Client: An arginine on my target, a core-binding (CB) domain-containing protein from Agaricomycetes, sits between the chains of an antibody Fv. What surrounds it?

The target: MISSSVRSRQPAREPWSLERLLLGRALALDHALDSSTHASYSSALNSYLAFCQLHHFPLDPTPDTLSLYVVFQSHHIEPRSVDAYLSGICSELEAFYPAARANRRSPLVARTLKGCKR

The starting Fv: VH: DVQLQESGPSLVKPSQTLSLTCSVTGDSITRDYWSWIRKFPGNRLEYMGYVDYDGDTYYNPSLKSRISITRDTSKNQYYLDLNSVTTEDTATYYCANDSKGYWGQGTLVTVSA VL: DIVLTQSPATLSVTPGNSVSLSCRASQSVWQLLHWYQQKSHESPRLLIKAATNRESGIPSRFSGSGSGTDFTLSINSVETEDFGMYFCQQVFIRPDTFGGGTKLEIK

The two are predicted to dock like this:
């Protein structure tokens, strides 16, 4: 019998796509080269990565994915913070997904955010 | 760099309307969120409300029907009106932008008979 | 409204020593908490955004940590220009609320 204690001591892990692994490596390499000073991913980016993992979405910040992220986050945080998170996410991901900034400004994302404001 | 400057009267009588102007340079008020915040004697800060990049407003429920925030995009200015003031509204009033966290210098408004 | 409790109210320190300032929220605000410095007769200055992100131009001796309800602003090797008031602000839910402040004064 193979010991399941190794597997039971670790939480179940969802496989990452090659795309997500490559993004993680690129960010880690940039972090490690930064004058021996370590930086972490922004709260915004971490929030988006967790959202995509939770809902099994690709990381590409398409208008569909960003608008669903807006709905999800607007349930928890105020509109100004949702807006700030969107900007941070798209700024950090633009190097990997060139359409990120345009997608951020798309009518679907803009109208969704406006609809979530109270 | 973004700069914000408050202007308006330094003395207002009870029951009147306190009216202030924030003049913004270095950025357009059609981008970002633009806030009013006040600091009471004793260093307590209160968030009053904002106008967003679409011109929509939010007001702190504690100020409810007394507060109005408006803007003039052609002058790049936004405004605070606080109705029916009392001596408890004596404070230093600040305007601020959201994304950069810059505040104006503040203007002391005293409410006194 | 979310209550932010800052402690201590006053902190006296000799320049060169390190200090930690506390901000505690009445409920979780995730990391949506900012730190400001306000010196006498000046406007507030944003130091730390989102609990940990030092703003451009802020000296590296300032750092922020924490999440949820407990937050700390640390100043390593305090300098004479650092004295003044320090406020935390939550931006988790409206209305924003501020802590009562910590006065940092030179011993």
């Amino acid at each position: 019998m193979i010991s399941s204690s190794v597997r039971s001591r670790q939480p179940a892990r969802e496989p990452w796509s090659l795309e997500r692994l490559l993004l993680g490596r690129a960010l880690a390499l940039d972090h490690a080269l930064d004058s021996s000073t370590h930086a972490s991913y922004s709260s915004a980016l971490n929030s988006y990565l967790a959202f995509c993992q939770l809902h099994h979405f690709p990381l590409d910040p398409t208008p569909d994915t960003l608008s669903l992220y807006v709905v999800f986050q607007s349930h928890h945080i105020e509109p100004r913070s949702v807006d700030a998170y969107l900007s941070g996410i798209c700024s950090e991901l633009e190097a990997f997904y060139p359409a990120a900034r345009a997608n951020r400004r798309s009518p679907l994302v803009a109208r969704t955010l406006k609809g979530c404001k109270r | 760099d973004v700069q914000l400057q408050e202007s308006g009267p330094s003395l207002v009588k009870p029951s009147q309307t306190l009216s202030l102007t924030c003049s913004v340079t270095g950025d357009s008020i059609t981008r970002d969120y633009w806030s009013w915040i006040r600091k009471f004697p004793g260093n307590r800060l209160e968030y009053m409300g904002y106008v967003d990049y679409d011109g929509d407003t939010y007001y702190n429920p504690s100020l409810k029907s007394r507060i109005s925030i408006t803007r003039d995009t052609s002058k790049n200015q936004y405004y605070l009106d606080l109705n029916s003031v009392t001596t408890e509204d004596t404070a230093t009033y600040y305007c601020a932008n959201d994304s950069k966290g810059y505040w104006g210098q503040g203007t002391l408004v005293t409410v006194s008979a | 409204d979310i209550v932010l409790t800052q402690s201590p109210a006053t902190l006296s320190v000799t320049p060169g020593n390190s200090v930690s300032l506390s901000c505690r929220a009445s409920q979780s605000v995730w990391q949506l908490l900012h730190w400001y410095q306000q010196k006498s007769h000046e406007s507030p200055r944003l130091l730390i955004k989102a609990a940990t992100n030092r703003e451009s131009g802020i000296p590296s001796r300032f750092s922020g940590s924490g999440s949820g309800t407990d937050f700390t602003l640390s100043i390593n090797s305090v300098e004479t220009e650092d004295f003044g008031m320090y406020f935390c602000q939550q931006v988790f839910i409206r209305p924003d609320t501020f802590g009562g402040g910590t006065k940092l004064e030179i011993k």

Consultant: That is Arg80. Numbering runs sequentially along each chain; binder residues carry HC (heavy) or LC (light), and unprefixed residues are the target's. HC Tyr33, HC Tyr47 and HC Tyr50 enclose Arg80, while HC Asp98 and LC Asp96 form salt bridges with it. Every structure and binding effect here is a computed, presumably sensible estimate, and none is measured.

Client: What does HC Y33F/LC I93V/LC R94K do?

Consultant: It ranks far worse than the start, our incumbent. Phenylalanine lacks the hydroxyl that HC Tyr33 uses to hydrogen-bond Asp83 and Lys117. LC Arg94 originally rests against Glu78 and Pro79, while LC Ile93 is peripheral. The mutant cannot be placed reliably, so its contacts are unknown.

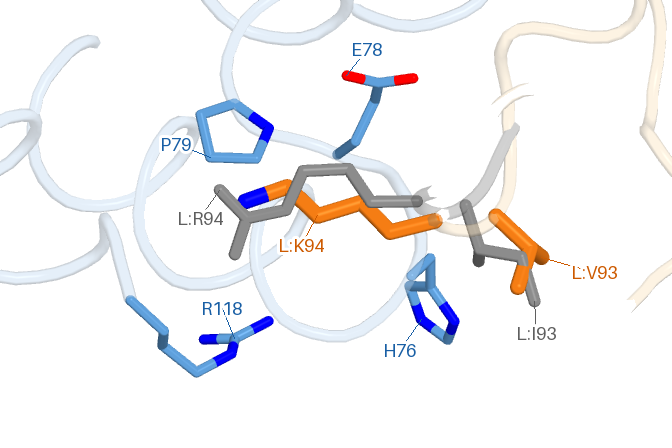
LC R94K/I93V near Glu78 and Pro79 on the incumbent's pose, with old side chains gray, new ones orange and target residues blue. Here and below, any dashes link polar atoms that lie close in one sampled model; the text goes by what most predictions agree on, which may be fewer bonds.

Client: And HC D52F/HC Y53F/LC F92N?

Consultant: It is predicted to be very damaging, with no dependable placement. In CDR-H2 it removes the carboxylate pairing with Lys117 and the hydroxyl bonding to Asp83 and Lys117; in CDR-L3 it removes the ring against Ile77. Any of these could matter.

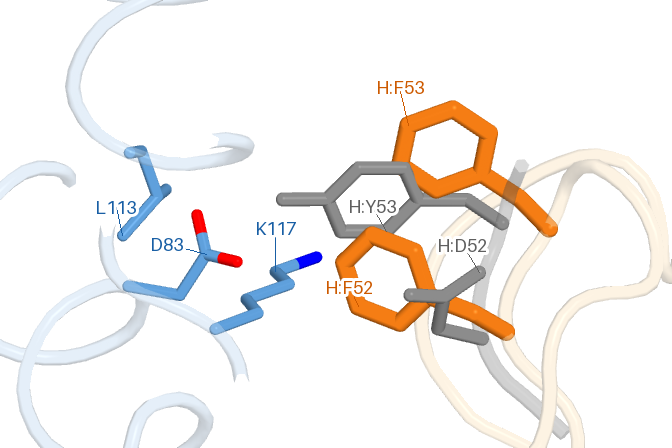
HC Y53F/D52F near Asp83 and Lys117, on the incumbent's pose.

Client: How about HC Y50D/HC D52S/LC D96G?

Consultant: Expect it to hurt badly. Its position is uncertain, but Arg80 is deprived of an aromatic neighbor and an acidic partner, and Lys117 of its salt bridge. Both positive charges are probably less well accommodated.

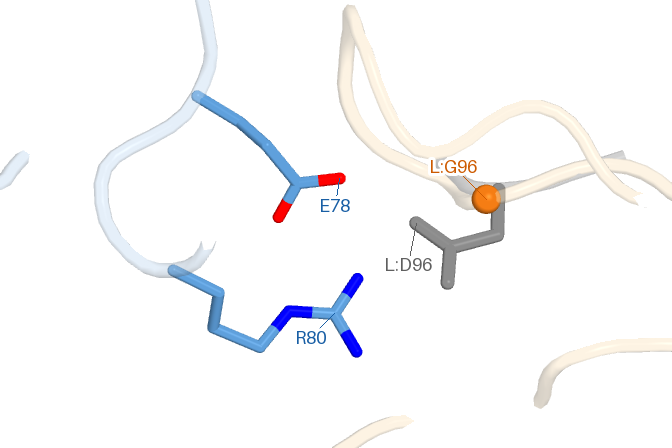
LC D96G near Glu78 and Arg80, on the incumbent's pose.

Client: What of HC T57I/LC W30E/LC Q31D?

Consultant: This ranks better and becomes the incumbent. In CDR-L1, LC Glu30 only grazes His76 and Ile77, which tryptophan covers, and LC Asp31 exchanges glutamine's hydrogen bond to Ser43 for one to Tyr85. LC Phe92 now also meets His76. HC position 57 has no consistent contact either way, so I suspect the light-chain changes, though none is isolated.

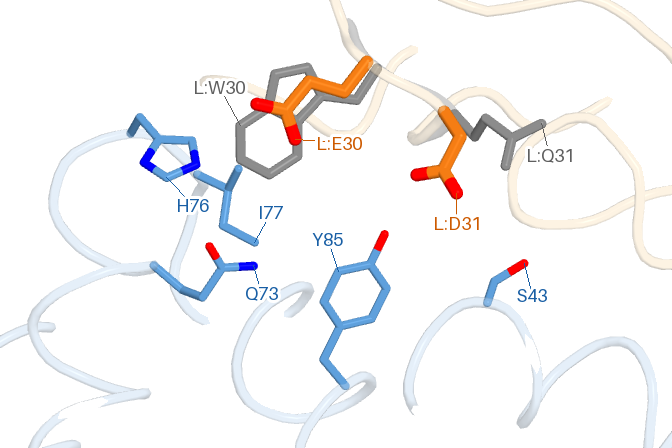
LC W30E/Q31D beside Ser43, His76, Ile77 and Tyr85.

Client: How does HC Y53N/HC S99P/LC F92D compare?

Consultant: It ranks much worse, without a trustworthy pose. The tyrosine bonding to Asp83 and Lys117 goes, and a charge replaces the ring against His76 and hydrophobic Ile77. Proline might also distort CDR-H3, where serine just brushes Arg80.

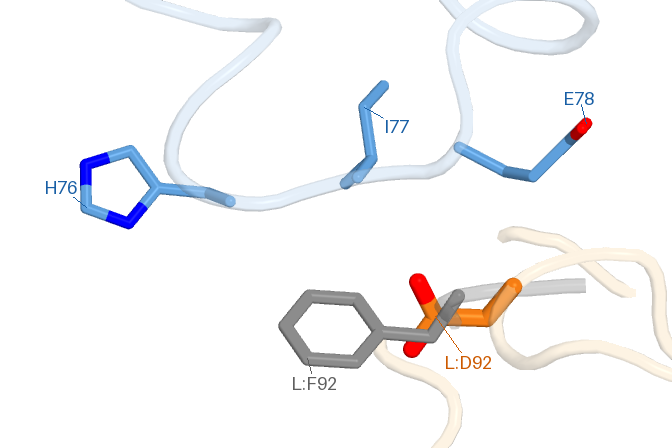
LC F92D beside His76, Ile77 and Glu78.

Client: And HC Y33I/LC L32Q/LC D96E?

Consultant: The prediction is severe damage, with the geometry unresolved. Isoleucine cannot reproduce HC Tyr33's hydrogen bonds, and glutamine puts a polar group where LC Leu32 nestles among Ile77, Ser81 and Tyr85. LC Glu96 keeps the charge facing Arg80 but adds length.

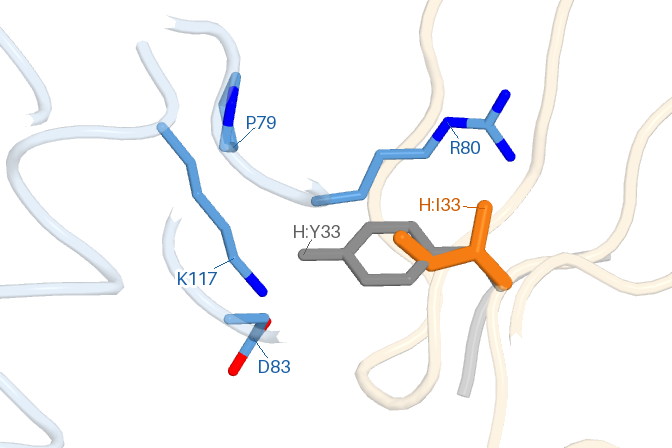
HC Y33I near Arg80, Asp83 and Lys117, on the incumbent's pose.

Client: What happens with HC Y33F/S35I/Y53W?

Consultant: It is expected to hurt greatly. Both tyrosine positions stay aromatic but lose the hydroxyls serving Asp83 and Lys117, suggesting that rings alone are insufficient. However, HC Ile35 adds bulk near Arg80, and no reliable pose separates these explanations.

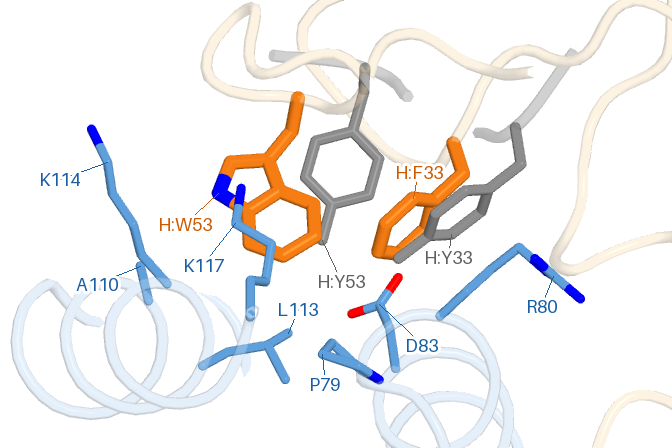
HC Y53W/Y33F beside Arg80, Asp83 and Lys117.

Client: What about HC Y33G/HC D56S/LC F92S?

Consultant: That ranks far worse and has no clear docking position. Smaller residues replace the tyrosine against Arg80, the acid paired with Lys114 and the ring against Ile77, plausibly weakening several parts of the interface together.

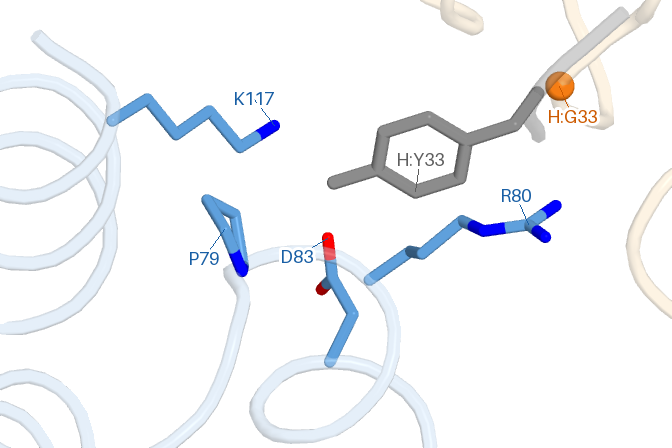
HC Y33G near Arg80, Asp83 and Lys117, on the incumbent's pose.

Client: And HC S35L/HC Y50W/LC E30V?

Consultant: It ranks worse. HC Trp50 keeps tyrosine's contact with Arg80 and reaches Lys117, but HC Leu35 and LC Val30 lose their predecessors' faint contacts. HC Tyr47 stops packing against Arg80, and LC Asn53 leaves Ala39 and Ser40. The added bulk may unsettle the fit.

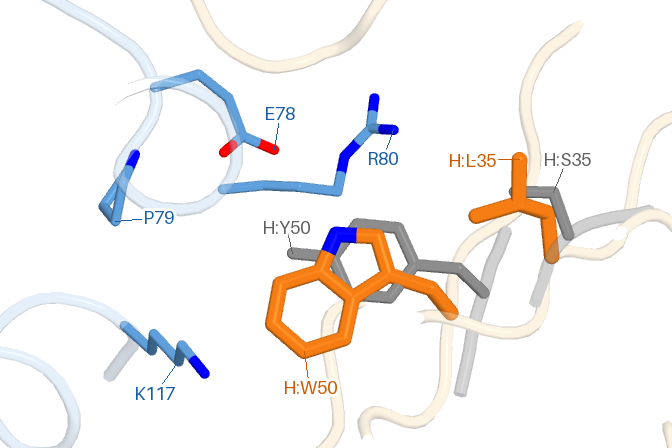
HC Y50W/S35L beside Arg80 and Lys117.

Client: How does LC E30Y/N53V/V91R fare?

Consultant: It is predicted to be highly damaging. LC Arg91 retains valine's backbone hydrogen bond to Ser81 but presses a positive charge against Arg80, a likely source of repulsion. LC Tyr30 makes no lasting contact, and LC Val53 gives up Ala39 and Ser40.

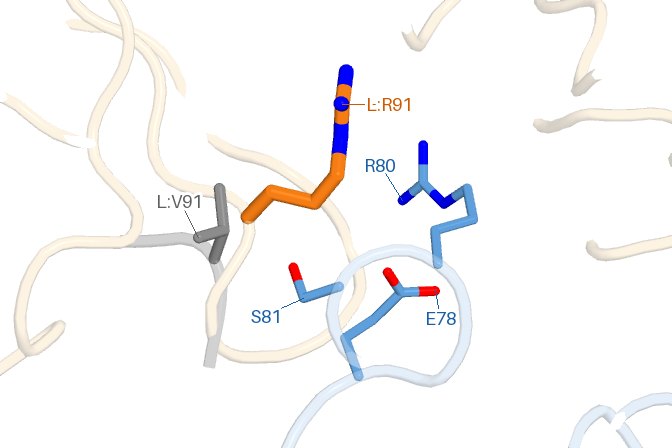
LC V91R beside Glu78, Arg80 and Ser81.

Client: What about HC Y33Q/HC D56E/LC D96K?

Consultant: This should hurt considerably, and no credible pose emerges. Lysine reverses the charge of a partner of Arg80, while glutamine removes a ring flanking it. Lengthening the acid that pairs with Lys114 seems milder, but cannot be judged separately.

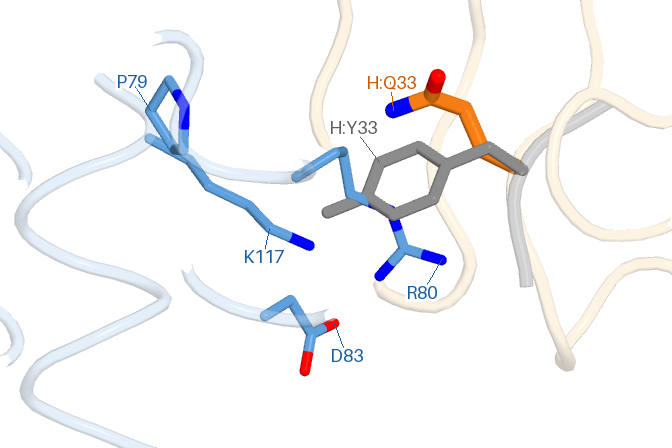
HC Y33Q beside Arg80, Asp83 and Lys117.

Client: And HC Y33R/HC D98E/LC R54K?

Consultant: It ranks far worse, with its placement in doubt. HC Arg33 would bring positive charge near Arg80 and Lys117, and HC Glu98 might misalign the salt bridge to Arg80. LC Arg54 only skims Ser36 in the incumbent.

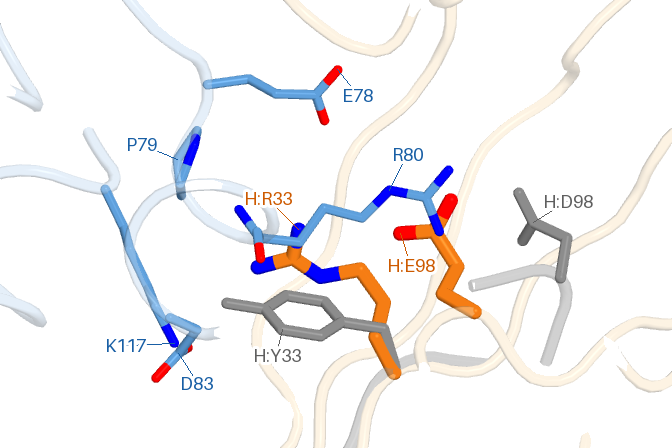
HC Y33R/D98E near Arg80, Asp83 and Lys117, on the incumbent's pose.

Client: What does HC Y33H/LC L32I/LC D96T do?

Consultant: Heavy damage is predicted. HC His33 stays against Arg80 but loses Asp83 and Lys117, and HC Tyr53 also releases Asp83. LC Ile32 keeps only Tyr85 of leucine's neighbors, while LC Thr96 offers Arg80 a hydrogen bond instead of a salt bridge. New bonds elsewhere, to Glu78 and Tyr85, apparently cannot compensate.

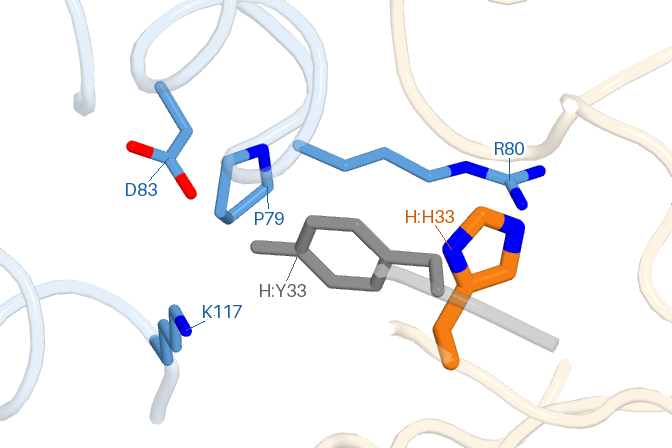
HC Y33H beside Arg80, Asp83 and Lys117.

Client: How about LC T52S/V91T/F92R?

Consultant: The mutant ranks worse. LC Thr91 adds a hydrogen bond to Ser81, and LC position 52 remains out of steady contact. LC Arg92 keeps Ile77 and Glu78 but trades packing against His76 for a bond to its backbone. That trade may be costly, as may contacts lost elsewhere with Ala39, Ser40 and Pro79.

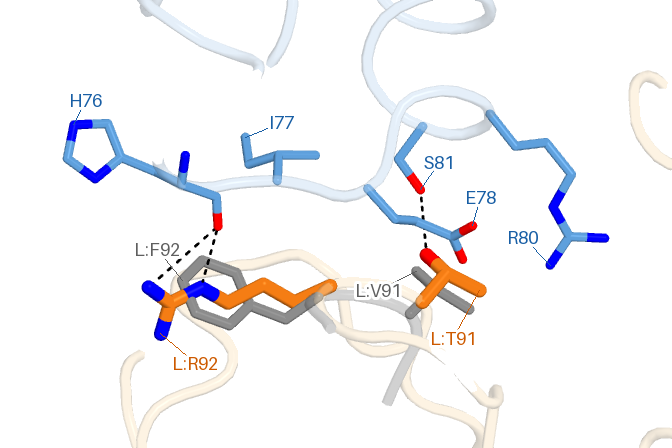
LC F92R/V91T beside His76, Ile77 and Ser81.

Client: And LC E30D/N53Y/F92K?

Consultant: It is expected to hurt. LC Tyr53 in CDR-L2 engages Ser42 instead of Ala39 and Ser40. LC Asp30 merely brushes Ile77, and LC Lys92 keeps Ile77 and Glu78, but both lose His76. Poorer coverage of that histidine is a plausible cause.

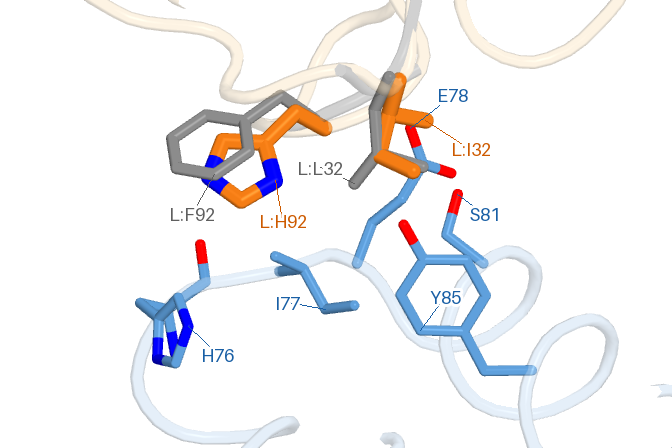
LC F92H/L32I near His76, Ile77 and Tyr85, on the incumbent's pose.

Client: Separately from that mutant, and just before it in the sequence of changes, how does HC D98G/LC L32I/LC F92H fare?

Consultant: It ranks far worse, with no secure pose. Glycine removes CDR-H3's salt bridge to Arg80, while isoleucine and histidine alter the shape and polarity of the surface against Ile77. LC E30D/N53Y/F92K, by comparison, leaves the acids around Arg80 intact, which may explain its smaller predicted penalty.

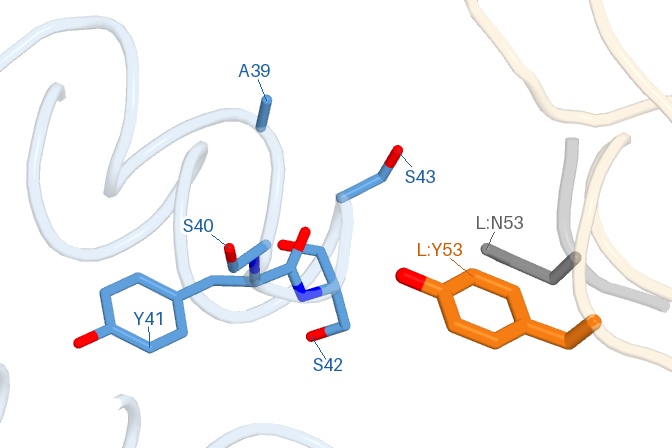
LC N53Y beside Ala39, Ser40 and Ser42.

Client: What of LC V91T/F92I/I93G?

Consultant: It is predicted to be advantageous and becomes the incumbent. LC Thr91 adds a side-chain hydrogen bond to Ser81 alongside the backbone one. LC Ile92 preserves phenylalanine's contacts with His76 and Ile77 and its backbone bond to Glu78; LC Gly93 loses a marginal touch on His76. HC Tyr33 gains packing against Lys117, though LC Asn53 leaves Ala39 and Ser40. Since LC V91T also appears in a mutant that ranks worse, any benefit probably depends on its neighbors.

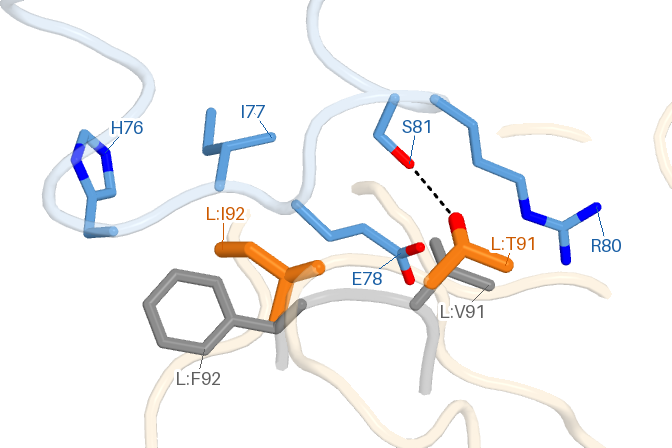
LC F92I/V91T beside His76, Ile77, Glu78 and Ser81.

Client: And LC E30W/D31Q/T91V?

Consultant: Restoring these starting residues ranks far worse. In the incumbent, LC Glu30 hydrogen-bonds to His76, LC Asp31 to Ser43 and Tyr85, and LC Thr91 to Ser81. All those side-chain bonds disappear. Tryptophan spreads over Gln73, His76 and Ile77, and glutamine still touches Ser43, but packing seems a poor substitute here.

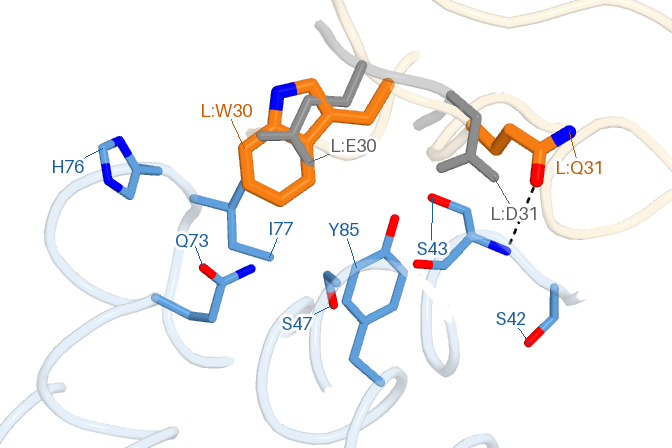
LC E30W/D31Q beside Ser43, His76, Ile77 and Tyr85.

Client: Which design is best overall?

Consultant: The one carrying HC T57I and LC W30E/Q31D/V91T/F92I/I93G. It ranks far better than the start, with moderate confidence in its predicted interface.

Its sequence: VH: DVQLQESGPSLVKPSQTLSLTCSVTGDSITRDYWSWIRKFPGNRLEYMGYVDYDGDIYYNPSLKSRISITRDTSKNQYYLDLNSVTTEDTATYYCANDSKGYWGQGTLVTVSA VL: DIVLTQSPATLSVTPGNSVSLSCRASQSVEDLLHWYQQKSHESPRLLIKAATNRESGIPSRFSGSGSGTDFTLSINSVETEDFGMYFCQQTIGRPDTFGGGTKLEIK

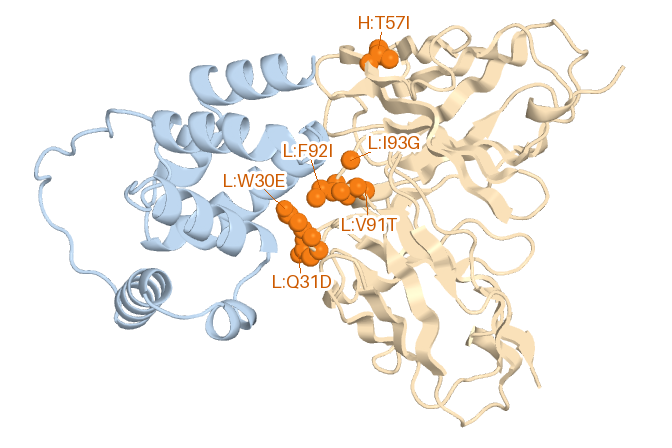
The final complex, with the target pale blue, the binder pale orange and side chains differing from the start as orange spheres.

Client: What does this target want from a binder?

Consultant: The predictions favor an aromatic, acidic pocket for Arg80: HC Tyr33, HC Tyr47 and HC Tyr50, with HC Asp98 and LC Asp96. Alongside it, they favor the hydroxyls of HC Tyr33 and HC Tyr53 for Asp83 and Lys117, with HC Asp52 pairing with Lys117 and HC Asp56 with Lys114.

On the light chain, they favor hydrogen-bonding side chains, namely LC Glu30, LC Asp31 and LC Thr91, facing His76, Ser43, Tyr85 and Ser81. Hydrophobic LC Leu32 and LC Ile92 cover Ile77.

They disfavor replacing HC Tyr33, removing the acids around Arg80, adding positive charge beside it, or making LC position 92 polar or charged. Every mutant combines several changes, so each single-position preference remains an inference.